# Substitutions in a helical minibinder against ribosomal protein uL16m

The target is uL16m, a protein of the large mitochondrial ribosomal subunit: MWRQLARASAPLLRVPLSGSWAASPASAGLKTLLPVPTYEDVSIPEKPKLRFVERAPLVPKVKRERKNLSDIRGPSTEATEFTEGNFAILALGGGYLHWGHFEMMRLTINRSMDPKNMFAIWRVPAPFKPITRKGVGQRMGGGKGAIDHYVTPVKAGRLIVEMGGRCEFKEVQGFLNQVARRLPFAAKAVSRETLEKMQKDQEERERNNQNPWTFERIATANMLGIRKVLSPYDLAQKGRYWGKFYMPERV

The starting design is an 88-residue minibinder: HHHDEERREMFRIILEELIEILEDKLAEARQALAEAGGEDQELKERIQMLMLLRDIAIILLGKVMDGDDGEDLYENIMEIIRRIREMQ

The site lies near the target's C terminus. Target residues W213, F215, I218, M223, L224 and I226 form a hydrophobic surface that continues toward W242, F245 and M247, with polar N211, K228, D234 and R250 around it. The binder lays helix 2 along this surface, with support from helix 3.

All structures and binding outcomes here are computed predictions, not measurements. Each mutant is built on and compared with the reference, meaning the best design so far. Substitutions are always in the binder.

## E5D, E16R and I56F

Together, E5D, E16R and I56F are predicted to weaken binding greatly. In the reference, binder I56 rests against target I218, M223 and L224, while E5 and E16 on helix 1 have little or no contact. The mutant cannot be placed reliably on the target. A phenyl ring may be too bulky at position 56, although its effect is not isolated.

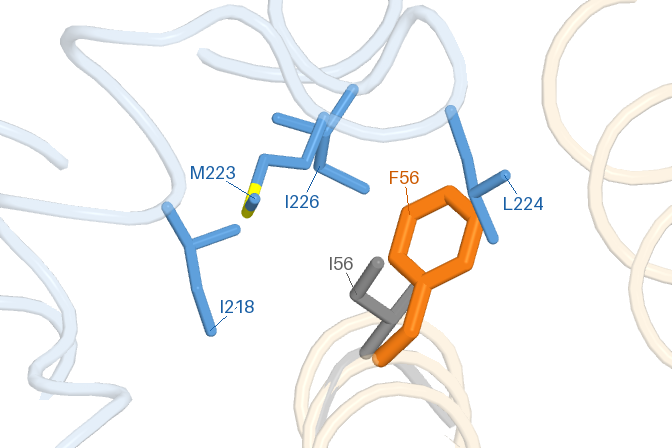
I56F laid onto the reference pose, with the old side chain gray, the new one orange, and target I218, M223, L224 and I226 blue. In every panel, a dashed line is a polar contact in that particular model; the text follows the consensus of the predictions, so the two can differ.

## K63E, L73I and R83M

Predicted affinity drops sharply with K63E, L73I and R83M, and no dependable binding mode emerges. Binder K63 normally forms a salt bridge with target D234, hydrogen-bonds to the V229 backbone and lies against W242. Glutamate would face a like charge and could not donate that hydrogen bond. This seems the likeliest cause, since binder L73 and R83 only graze the target.

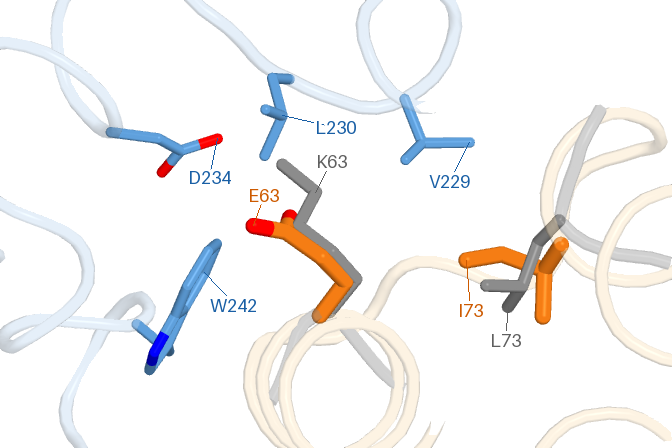
K63E and L73I laid onto the reference pose, near target V229, L230, D234 and W242.

## L52N and I59W

The pair L52N and I59W is predicted to be very harmful. Binder L52 sits against target W213, I218 and M223, and I59 against F215, I218, I226 and W242. The mutant's placement is uncertain, but a polar amide and an oversized indole both look poorly suited to this close hydrophobic packing.

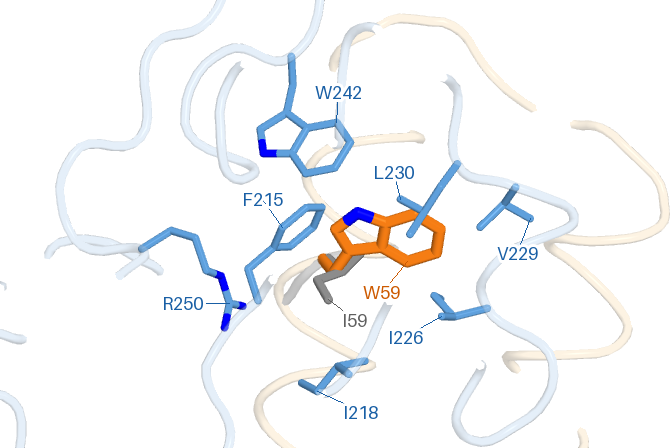
I59W laid onto the reference pose, among target residues including F215, I218, I226 and W242.

## L52I and I56L

With L52I and I56L, predicted affinity decreases steeply, and the complex has no convincing arrangement. Both original side chains meet target I218 and M223. The swaps preserve size and hydrophobicity while moving the branch points, which suggests that shape matters at one or both positions.

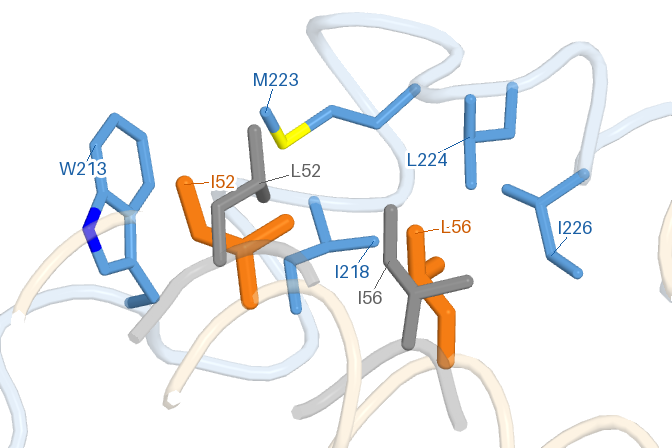
L52I and I56L beside target W213, I218, M223, L224 and I226.

## I56V and D66V

Combining I56V with D66V is predicted to strengthen binding, and this mutant becomes the reference. The smaller V56 keeps target L224 but gives up I218 and M223. V66 loses aspartate's hydrogen bond to the target G243 backbone, stays against W242 and reaches target R73.

Elsewhere, binder L53 gains target L224, I58 gains R250 and R54 hydrogen-bonds to the V251 backbone, while I59 loses W242. Trimming position 56 may let the helix settle differently, or removing a charge beside W242 may help; the mutant does not separate these possibilities.

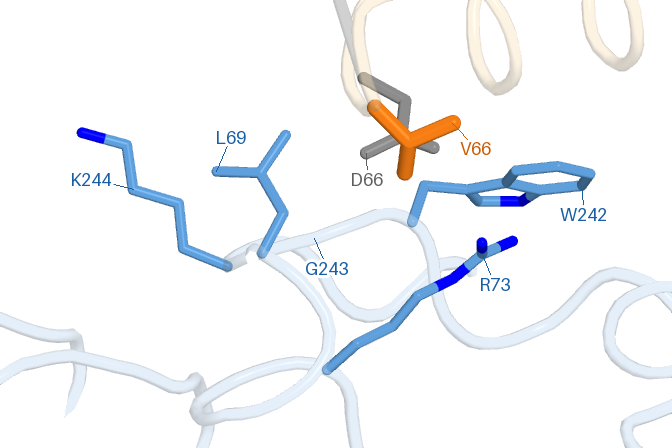
D66V with target L69, R73, W242, G243 and K244.

## V56D, L60V and V66L

A large loss of predicted affinity follows V56D, L60V and V66L. In the reference, these binder positions touch target L224, I226 and W242, respectively. The mutant has no trustworthy pose to inspect. Burying a carboxylate against L224 is probably costly, and shortening L60 may loosen the packing further.

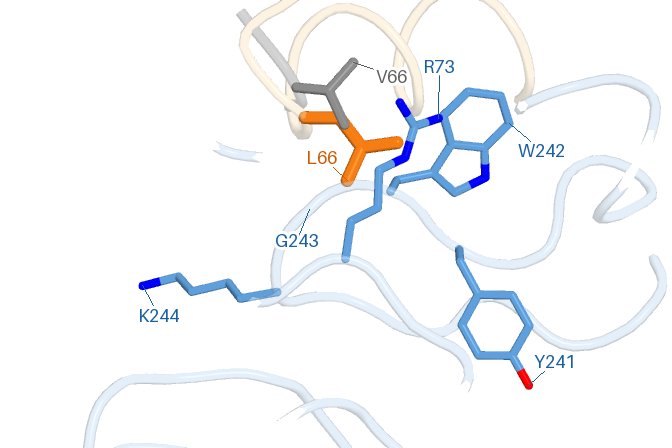
V66L laid onto the reference pose, near target R73, Y241, W242, G243 and K244.

## R12W, Q48M and G62Y

Predicted affinity increases with R12W, Q48M and G62Y, so all three carry forward into the new reference. Binder M48 retains the backbone hydrogen bond to target W213 and adds packing against P212 and W213. Where glycine hardly reached target W242, Y62 lies against both W242 and M247. Binder M65 also gains M247, although the R54 bond to target V251 and the V66 contact with target R73 disappear.

Binder W12 makes no lasting contact, so the added nonpolar packing at 48 and 62 is the more plausible explanation.

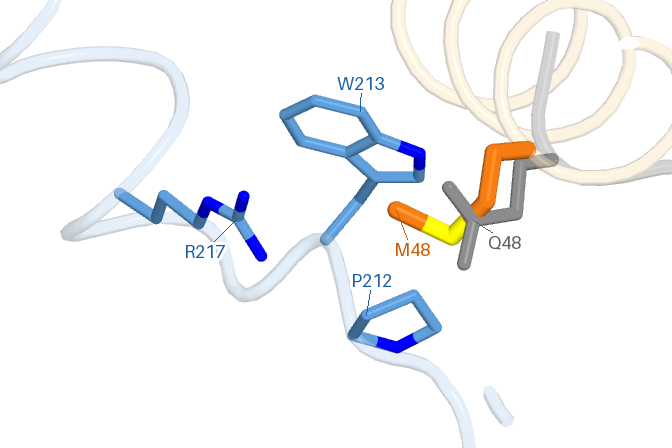
Q48M beside target P212, W213 and R217.

## L52F and D55S

L52F with D55S is predicted to be harmful. F52 keeps target W213, M223 and L224 but misses I218. S55 still hydrogen-bonds to target N211, but loses aspartate's salt bridge and packing with R250. Binder L53 and L60 also part from target L224 and I226. Either the ring's fit or the missing charge could be responsible.

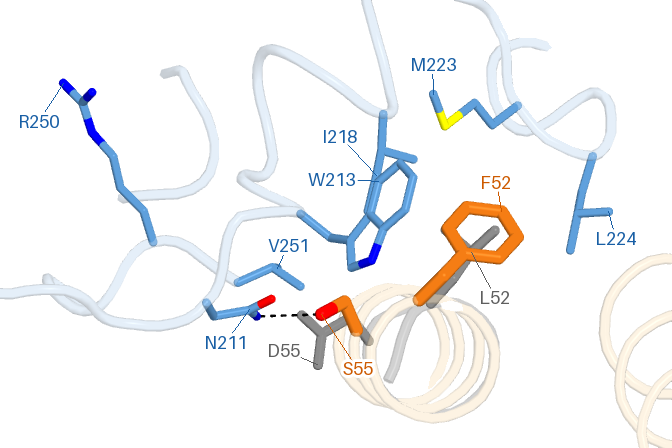
L52F and D55S with target residues including N211, W213, I218 and R250.

## M48Q and Y62G

The reversions M48Q and Y62G are predicted to weaken binding. Q48 keeps only the backbone hydrogen bond to target W213, and G62 scarcely reaches W242. Because binder W12 is still present, the result supports a contribution from M48, Y62 or both.

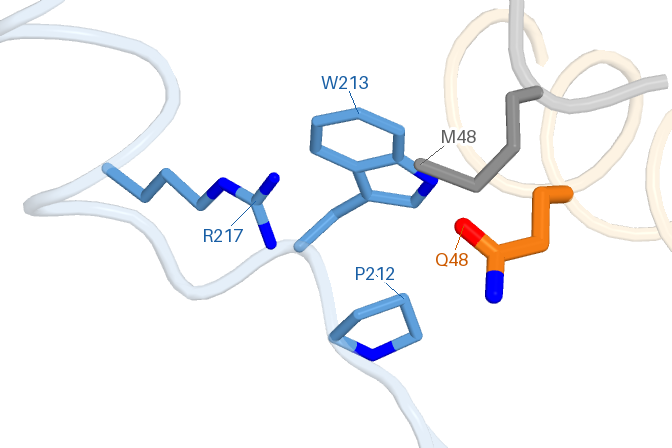
M48Q next to target P212, W213 and R217.

## L52Y, L53A and Y62V

The mutant carrying L52Y, L53A and Y62V has much lower predicted affinity. Y52 loses target I218, as phenylalanine did, A53 no longer reaches L224, and V62 keeps W242 without M247. The binder shifts, also losing its I58 contact with target R250 and its D72 contact with K228. Thinner packing along helix 2 probably accounts for the decline.

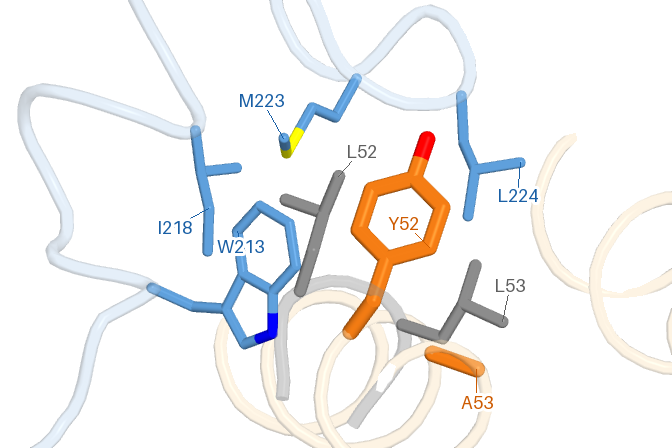
L52Y and L53A with target W213, I218, M223 and L224.

## H1F, M51R and L60I

H1F, M51R and L60I are together predicted to be strongly harmful. Binder position 1 has no stable contact in either form. R51 keeps target N211 but loses P212, while I60 keeps I226 but loses V229. The binder moves, and its M65 leaves target M247. A new hydrogen bond from binder N76 to the L224 backbone apparently cannot offset the lost packing.

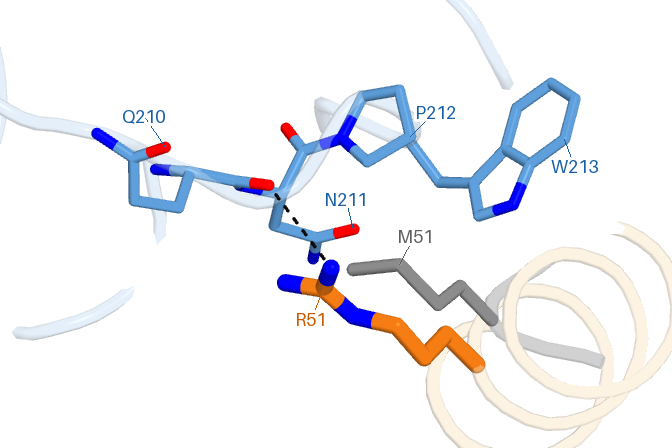
M51R near target Q210, N211, P212 and W213.

## Y62G and L73V

Predicted affinity decreases with Y62G and L73V. Without its ring, position 62 only brushes target W242 and M247. Binder V73 gains packing against target V229, while E79 loses L224. This again points toward a useful role for Y62, though L73V may share the blame.

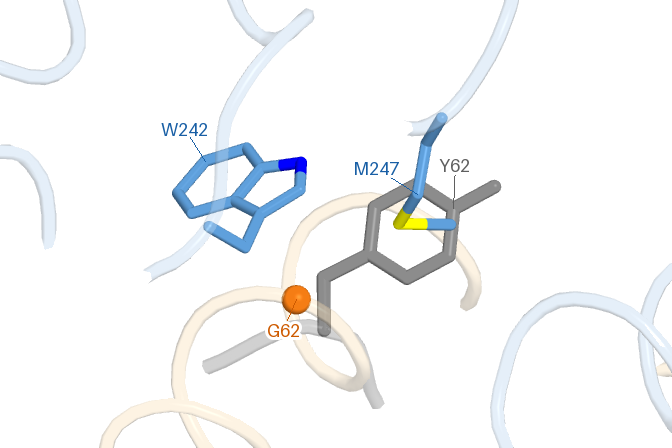
Y62G beside target W242 and M247.

## L60W and Y62T

Introducing L60W and Y62T is predicted to weaken binding severely. W60 still meets target I226 and V229, but T62 keeps only W242. The binder repositions, gaining a salt bridge from D72 to target K228 while L53 loses L224 and M65 loses M247. The large indole may displace the helix, compounding the loss of tyrosine.

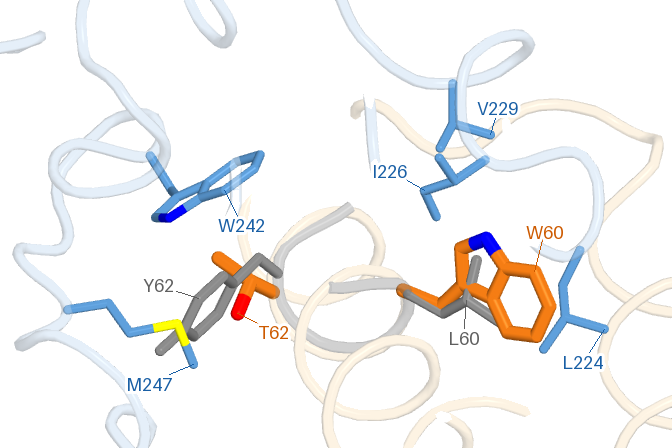
L60W and Y62T, with the reference binder laid onto the new pose, near target L224, I226, V229, W242 and M247.

## M48H and L53Q

M48H plus L53Q lowers predicted affinity. H48 retains target P212 and the backbone hydrogen bond but stops packing against W213, and Q53 only skims L224. In the shifted complex, binder R30 and R54 hydrogen-bond to the target V251 backbone, while some packing elsewhere is lost. The more polar side chains seem to cover the hydrophobic surface less well.

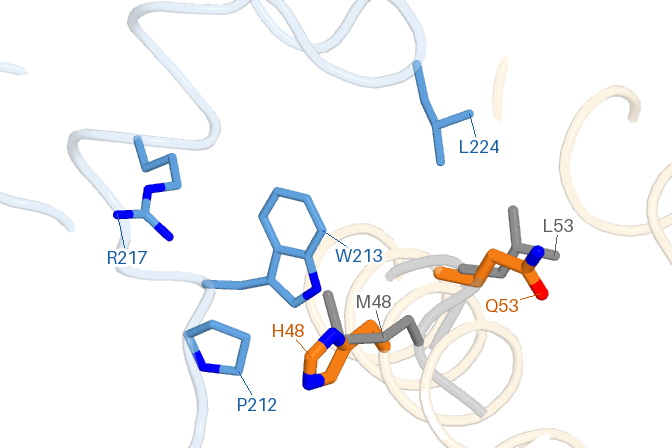
M48H and L53Q with target P212, W213, R217 and L224.

## D55E and M65W

The combination of D55E and M65W is predicted to be harmful. E55 preserves the hydrogen bond to target N211 and the R250 salt bridge, and adds contacts with W213 and I218. W65 keeps target F245 and M247. These direct contacts do not explain the decline. The cause may be indirect, as binder R54 now sits near the like-charged target R250, and binder M51 loses N211.

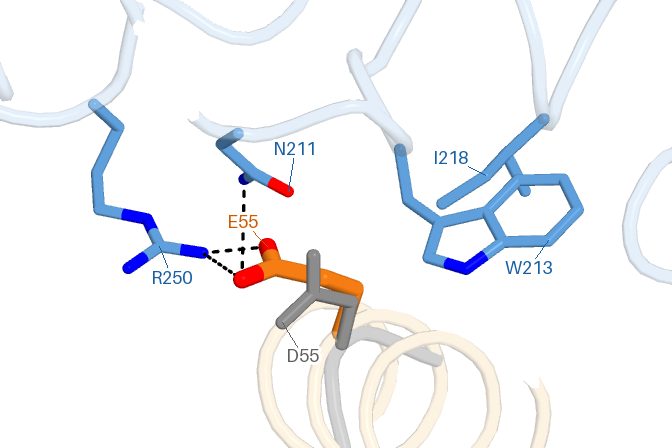
D55E, with the reference binder laid onto the new pose, near target N211, W213, I218 and R250.

## The resulting design and what uL16m wants

The best design carries R12W, Q48M, I56V, G62Y and D66V. Its interface is modelled with confidence, and its predicted binding is far stronger than the starting design's.

Its sequence is: HHHDEERREMFWIILEELIEILEDKLAEARQALAEAGGEDQELKERIMMLMLLRDVAIILLYKVMVGDDGEDLYENIMEIIRRIREMQ

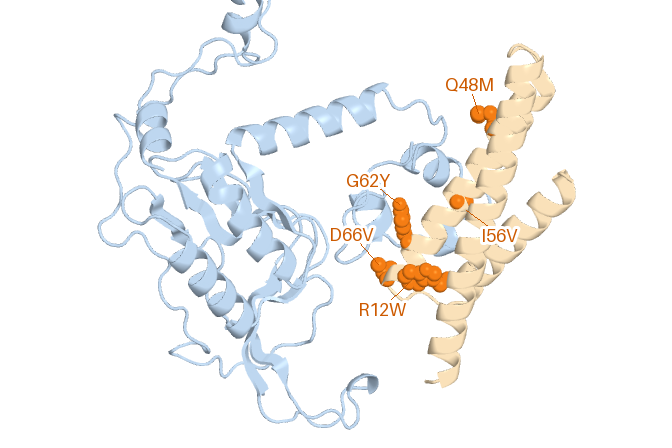
The whole complex, with the target pale blue, the binder pale orange and the side chains that differ from the start as orange spheres.

The predictions favor a helix with a closely fitted aliphatic face. Binder L52, L53, V56, I59 and L60 cover the target's hydrophobic surface from W213 to V229. At one end, methionines at 48 and 51 lie against target P212. At the other, aromatic Y62 and nonpolar M65 and V66 cover the patch formed by target W242, F245 and M247. Complementary charges complete the interface: a short acid at 55 for target N211 and R250, and lysine at 63 for D234 and the V229 backbone.

The predictions disfavor aromatic bulk at binder positions 52, 56, 59 and 60, polar groups on the hydrophobic face, smaller residues in place of Y62, and an acid at 63. Even a change in branching deserves caution. Since the substitutions come in groups, each single-position preference remains an inference.